Interviewer: The target is a DUF370 domain-containing protein from Bacillaceae, and the binder is a 94-residue minibinder.

Target sequence: MYIHVGEDVMVRTDEIIAIIDRDTVQFSEEIQQFLKTKDKNLCNLAKGSYKSLVITTNELYLSPLASSTLKKRSKKYSNYENLL

Starting binder: GFNWHLIRRKDGELALAITDEDNPDEWTFFLITEENADNIDLFLPPDRGPGPESMRAAAREFKERYDEKEPLEFLDPDGRIVEVDENGNIRVLQ

Predicted structure:
Amino acid sequence: MYIHVGEDVMVRTDEIIAIIDRDTVQFSEEIQQFLKTKDKNLCNLAKGSYKSLVITTNELYLSPLASSTLKKRSKKYSNYENLL
Amino acid sequence: GFNWHLIRRKDGELALAITDEDNPDEWTFFLITEENADNIDLFLPPDRGPGPESMRAAAREFKERYDEKEPLEFLDPDGRIVEVDENGNIRVLQ
Repeated sequence: MYIHVGEDVMVRTDEIIAIIDRDTVQFSEEIQQFLKTKDKNLCNLAKGSYKSLVITTNELYLSPLASSTLKKRSKKYSNYENLL
Repeated sequence: GFNWHLIRRKDGELALAITDEDNPDEWTFFLITEENADNIDLFLPPDRGPGPESMRAAAREFKERYDEKEPLEFLDPDGRIVEVDENGNIRVLQ
């Protein structure tokens, strides 16, 4: 299944690793360093400020769409509860 | 491309481990805490986690970076929960 993550870009939901809210991205040194070192894989789809970071197996997207919006479009559930 | 692991610490905290296939020895860990858990949505590709050697590498790096002494739990490629101990032994949890 594909979802739009901004502009004309569609991403397979089976390739999405995580979607991270903008505030968490901004306040995390680990995420900021990751984005810096992986700049060549970073696609900025926001014309102004972005609302979420979409991490896939291939690319990183700065999306103008809120993480809650993308989650609703994906119809996917988090798997981390299986570790509980 | 990127490979990933989902790691659970003994206290229940989760960490997302990501590595670049071009630099597979370089791991990035995103700690998922009570403060940020509502802002991180894990999707995790359903059928392709990396195999046992990659889990051992991530566990070794995580333990060194975060001074973790306890075994770590991983979601393996078959969707099972496994434990990786300090010696790299992997056992399936029931």

What is the site like?

Designer: It centers on hydrophobic strand residues, target Ile17, Ile19, Ile20 and Ile55, with helices and loops alongside. Every structure and outcome here reflects a computed picture of the interface rather than an experiment.

Interviewer: Each trial is compared with the working design, the best so far. What about F43L+P46K? Binder loop residue Phe43 touches target Ile16, Ile19, Ser74 and Lys76, while Pro46 meets target Asp14.

Designer: Predicted affinity is about unchanged, so the start remains the working design. Leucine keeps the isoleucine contacts and lysine finds no steady partner, suggesting neither ring is essential.

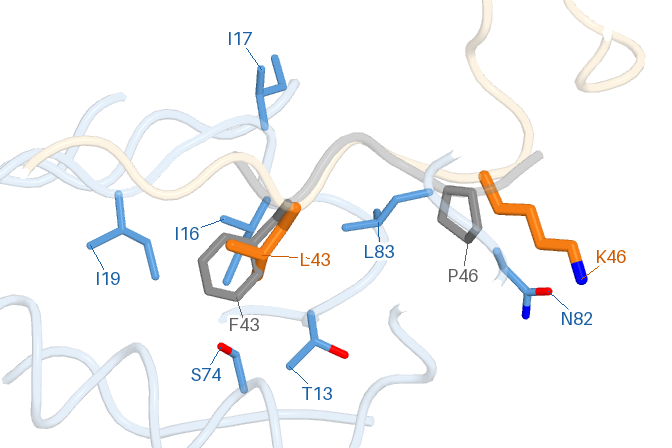
F43L+P46K, with old side chains gray, new ones orange and target residues, including Ile16 and Ile19, blue. Each close-up shows one of several predicted models, with close polar atoms joined by dashes; the text goes by what most predictions agree on, which may be fewer bonds.

Interviewer: And I18N+I40N? In the binder's strands, Ile18 contacts target Phe34 and Ile55, and Ile40 contacts target Ile20 and Thr24.

Designer: The calculation strongly disfavors it. Asn18 loses target Ile55, while Asn40 hydrogen-bonds to target Asp21 and Thr24. Those bonds probably cannot repay burying polar groups.

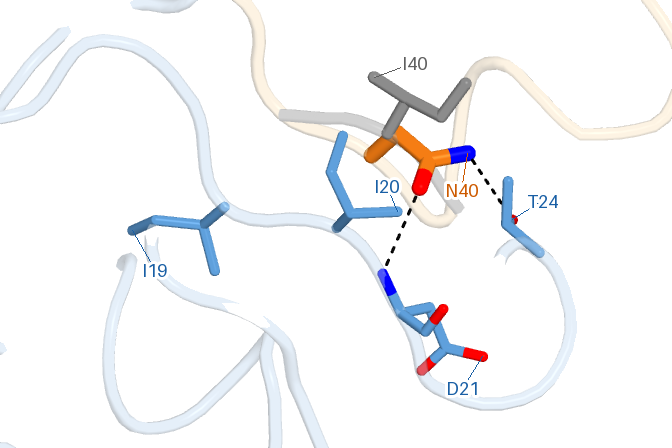
I40N beside target Ile20, Asp21 and Thr24.

Interviewer: D41W+Y66K changes a strand aspartate salt-bridged to target Lys71 and a helix tyrosine hydrogen-bonded to target Glu30. What happens?

Designer: The prediction hardly moves, and neither is kept. Tryptophan lies against target Ile19, Ser67 and Lys71, while lysine only grazes Glu30. Added packing may offset the lost polar bonds.

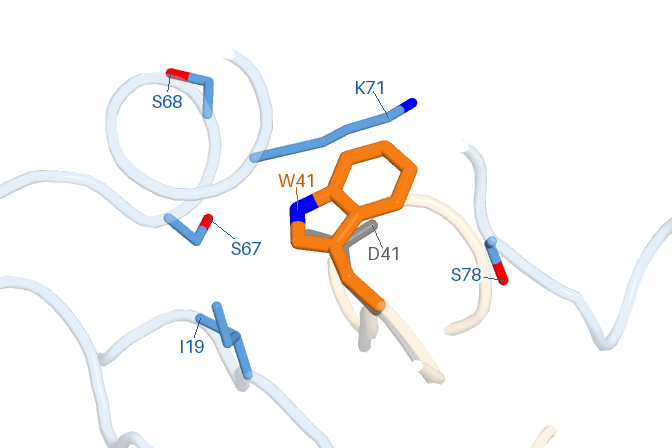
D41W with target Ile19, Ser67 and Lys71.

Interviewer: What of F2T+I81G? Binder Phe2, on the first strand, sits among target Phe34, Lys38, Asn41, Thr57, Asn58 and Leu60. Binder Ile81 touches target Leu83.

Designer: It is expected to reduce affinity. Threonine hydrogen-bonds to target Lys38 but loses Phe34 and Leu60, and glycine lets go of Leu83. Either loss of packing could be responsible.

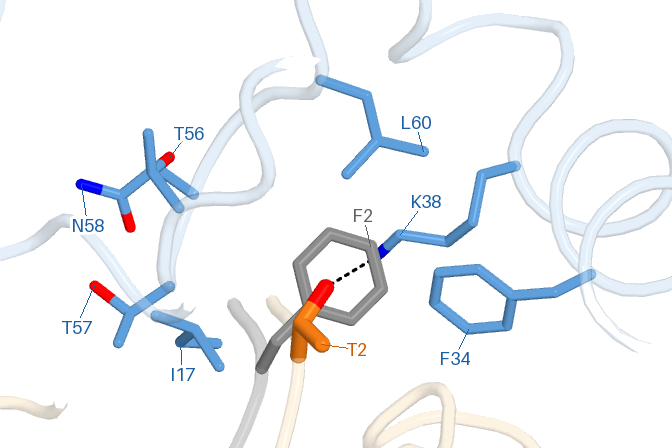
F2T among target Phe34, Lys38 and Leu60.

Interviewer: W4Y+F43N alters a strand tryptophan touching target Ile17 and the phenylalanine against target Ile16 and Ile19.

Designer: That pair is disfavored by the calculation. Tyrosine retains Ile17, while asparagine hydrogen-bonds to the target backbone but loses Ile19. Position 43 may need a nonpolar side chain.

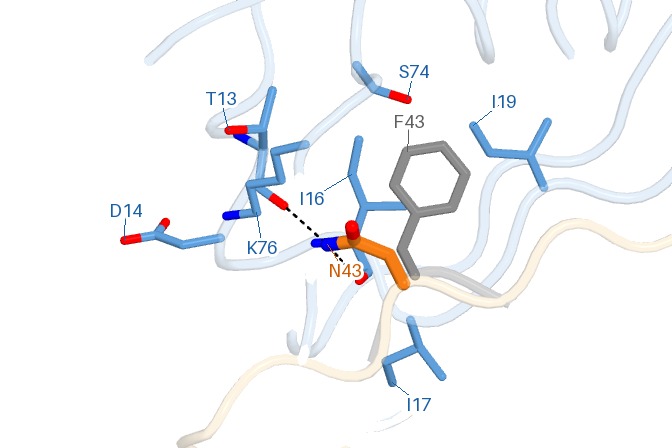
F43N near target Thr13, Ile16 and Ile19.

Interviewer: And L16F+P45I? Binder strand residue Leu16 touches target Ile17, and loop residue Pro45 touches target Ile16 and Ile17.

Designer: Reduced affinity is expected. Those contacts persist and isoleucine adds target Glu15, but binder Leu44 loses its backbone bond to Ile17. The replacements may disturb the loop's alignment.

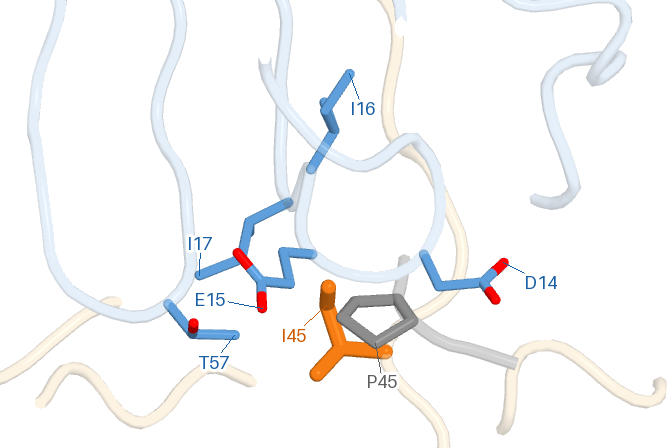
P45I beside target Glu15, Ile16 and Ile17.

Interviewer: F43Y+L44E changes that same phenylalanine and its neighbor, whose backbone pairs with target Ile16 and Ile17.

Designer: The calculation disfavors this trial. Tyrosine hydrogen-bonds to target Ser74, and glutamate trades the pairing for bonds to target Lys76 and Asn79, probably a poor exchange.

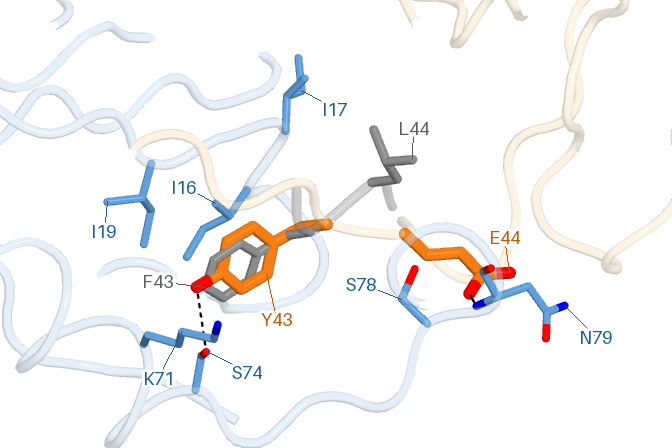
F43Y+L44E with target Ile16, Ile17, Ser74 and Asn79.

Interviewer: How about R8K+N39S? Binder strand residue Arg8 bonds to target Leu83's backbone, and loop residue Asn39 pairs with target Asp21.

Designer: Expected affinity stays level, so neither is adopted. Lysine loses Leu83, while serine keeps Asp21 and hydrogen-bonds to target Thr24. Neither original side chain seems critical.

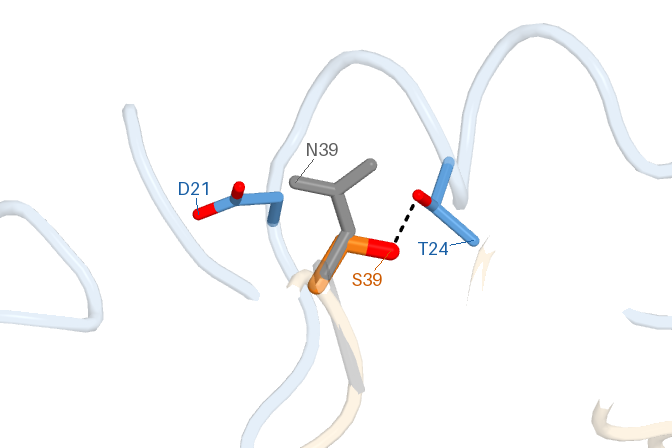
N39S beside target Asp21 and Thr24.

Interviewer: F29V+F43V replaces a strand phenylalanine that just brushes target Glu30 and the loop one spanning target Ile16, Ile19, Ser74 and Lys76.

Designer: This is expected to enhance affinity and becomes the working design. Val43 keeps the isoleucine contacts, and its backbone and binder Leu42's bond to target Ser78. Valine branches near the backbone, which may encourage an extended shape, though F29V could also contribute.

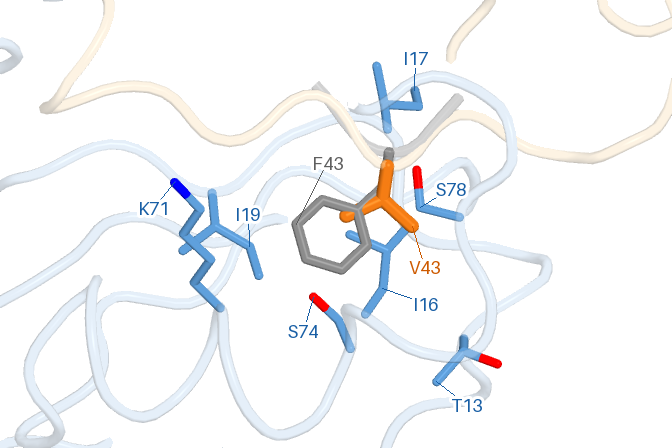
F43V among target Ile16, Ile19 and Ser78.

Interviewer: And N23V+D41I? Binder loop residue Asn23 scarcely reaches target Lys38. Binder Asp41 now touches target Lys71 and bonds to Ser74 and Ile19's backbone.

Designer: The calculation favors the pair, and both carry forward. Ile41 keeps the backbone bond and covers target Ile19, Ser67 and Lys71. Tryptophan reaches those too, so branching or the accompanying replacements may make the difference.

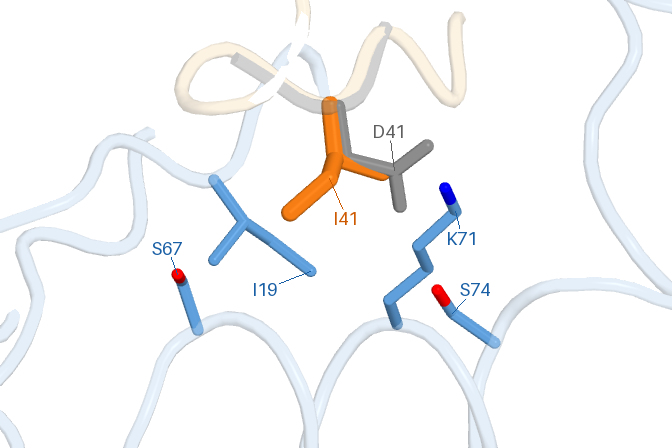
D41I with target Ile19, Ser67 and Lys71.

Interviewer: What about V43F+P46E? Binder Val43 now touches target Ile16 and pairs with the backbone of Ile17, Asn79 and Tyr80. Binder Pro46 meets target Asp14.

Designer: It is expected to reduce affinity. Phenylalanine makes broader contact but loses the Asn79 and Tyr80 bonds, and glutamate has no lasting partner. The ring may hold the backbones apart.

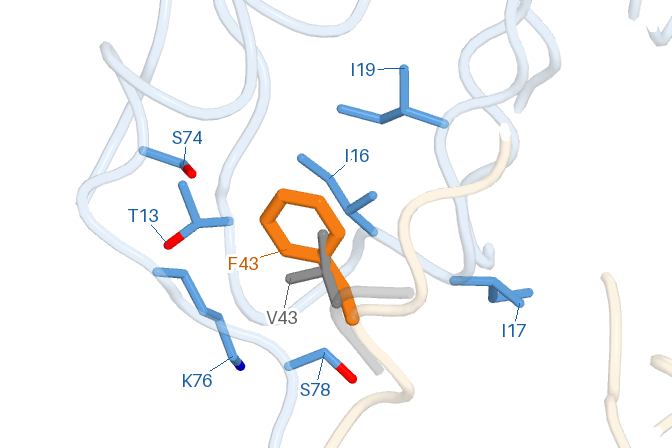
V43F near target Ile16, Ser74 and Lys76.

Interviewer: F2K+T28V changes the ring nestled between target Phe34 and Leu60, and a strand threonine touching target Glu30 and Phe34.

Designer: A large reduction in affinity is predicted. Lysine bonds to target Asn58's backbone but loses Phe34, Asn41 and Glu59, while valine loses Glu30. A positive charge beside target Lys38 probably compounds the lost packing.

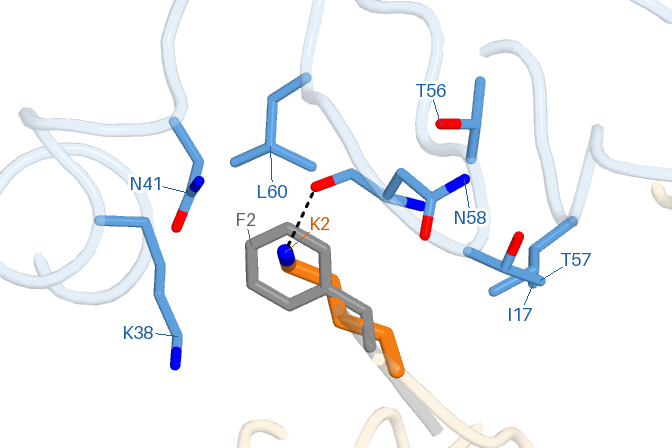
F2K among target Lys38, Asn58 and Leu60.

Interviewer: And L14F+L42I? Both binder strand leucines rest against target Tyr80.

Designer: It is disfavored by the calculation. Phenylalanine touches target Leu84 instead, and neither new side chain holds Tyr80. Binder Val43 also loses its bond there, so the leucines may help position that segment.

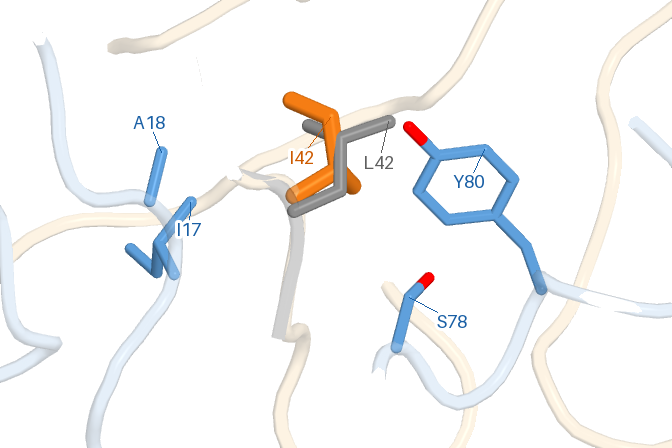
L42I beside target Ser78 and Tyr80.

Interviewer: I41V+D76P shortens the side chain on target Ile19, Ser67 and Lys71, and replaces a strand aspartate that skims target Leu83.

Designer: Expected affinity is reduced. Valine loses Ser67, and proline remains peripheral. Either thinner packing or proline straining its strand could explain it.

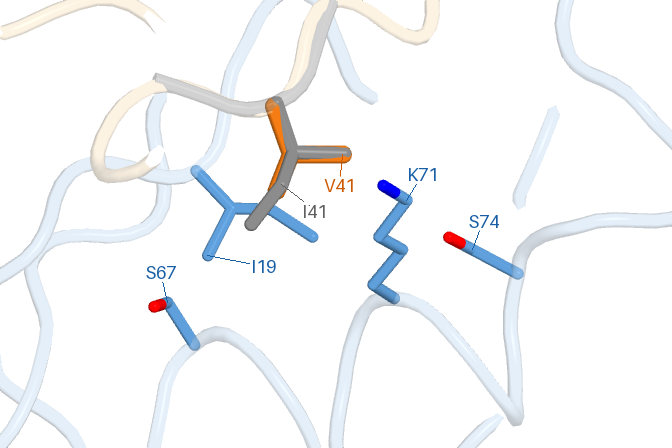
I41V with target Ile19, Ser67 and Lys71.

Interviewer: How does V43I+E86L fare? Binder Val43's side chain touches target Ile16, while loop residue Glu86 has no regular target contact.

Designer: It is favored by the calculation, and both join the working design. Ile43 keeps the backbone pairing and reaches target Ser74 and Ser78. Binder Leu86 stays off the interface, so isoleucine's extra reach is the likelier cause, though it is not isolated.

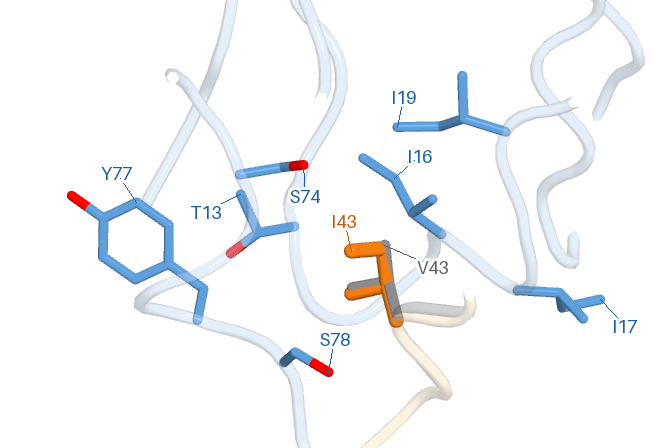
V43I among target Ile16, Ser74 and Ser78.

Interviewer: And F30R+L44P? Binder strand residue Phe30 covers target Ile20 and Ile31. Binder Leu44 touches target Tyr80 and bonds through its backbone to Ile16, Ile17 and Asn79.

Designer: This is expected to reduce affinity sharply. The binder shifts, arginine leaves the hydrophobic patch for target Glu30, and proline, lacking an amide hydrogen, keeps none of those bonds. Both plausibly hurt.

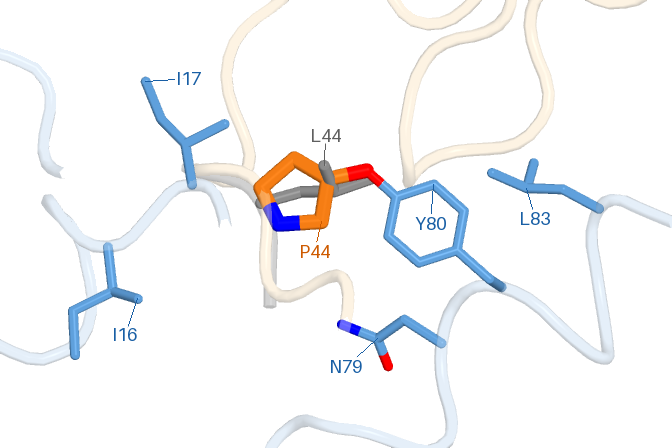
L44P near target Ile16, Ile17 and Tyr80.

Interviewer: N39S+I43F changes the asparagine against target Asp21 and the isoleucine against target Ile16, Ser74 and Ser78.

Designer: The calculation heavily disfavors it. Serine again bonds to target Thr24, while phenylalanine loses the bonds to target Ser78, Asn79 and Tyr80. Since N39S appears earlier in a neutral pair, the ring is the likelier culprit.

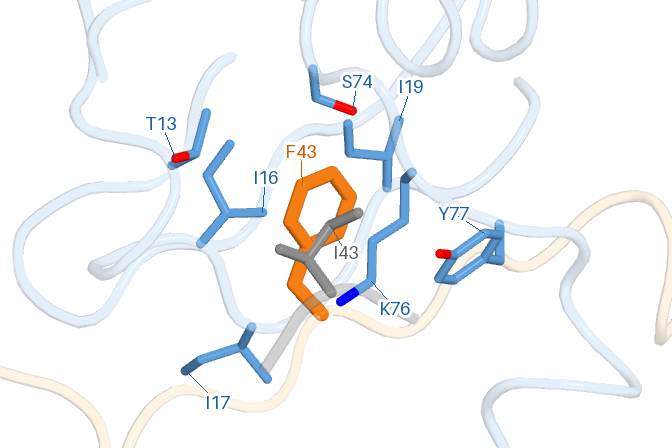
I43F beside target Ile16, Ser74 and Lys76.

Interviewer: What of T28E+P45G? Binder Thr28 touches target Glu30 and Phe34, and binder Pro45 touches target Ile17.

Designer: Greatly reduced affinity is expected. Glutamate loses Glu30, perhaps through charge repulsion. Glycine gains a backbone bond to target Ile16 but may loosen the loop.

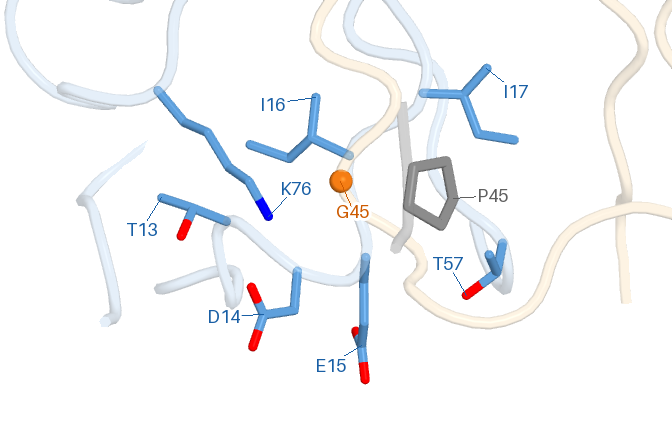
P45G with target Ile16 and Ile17.

Interviewer: F2I+D76V revisits the ring between target Phe34 and Leu60, and the aspartate at the fringe of target Leu83.

Designer: The pair is disfavored by the calculation. Isoleucine gains target Ile17 but loses Asn41, Asn58 and Glu59, and valine makes no stable contact. Hydrophobicity alone may not replace the ring's reach.

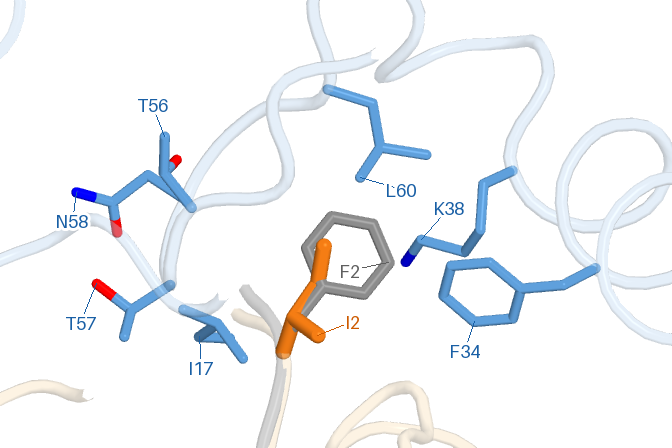
F2I among target Ile17, Phe34 and Leu60.

Interviewer: Which design comes out best overall?

Designer: The one carrying N23V+F29V+D41I+F43I+E86L, which is expected to enhance affinity greatly over the start and has a confidently predicted interface.

Final binder: GFNWHLIRRKDGELALAITDEDVPDEWTVFLITEENADNIILILPPDRGPGPESMRAAAREFKERYDEKEPLEFLDPDGRIVEVDLNGNIRVLQ

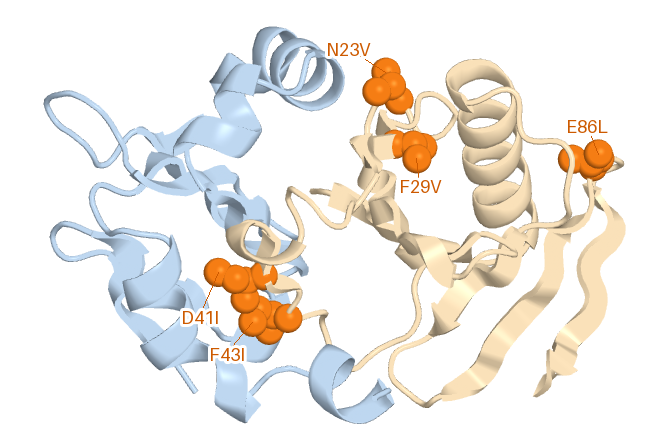
The final complex, with the target pale blue, the binder pale orange and changed side chains as orange spheres.

Interviewer: What does this target want from a binder?

Designer: The predictions favor backbone pairing along binder positions 39 to 44, with branched, nonpolar isoleucines at 41 and 43. They also favor keeping the ring of binder Phe2, hydrophobic side chains at 18, 30 and 40, leucines at 14 and 42 against target Tyr80, and binder Pro45.

They disfavor polar or charged groups on the hydrophobic patches, an aromatic ring at 43, and replacements that break the backbone bonds at 44. Because the replacements come in pairs, each single-position preference remains an inference.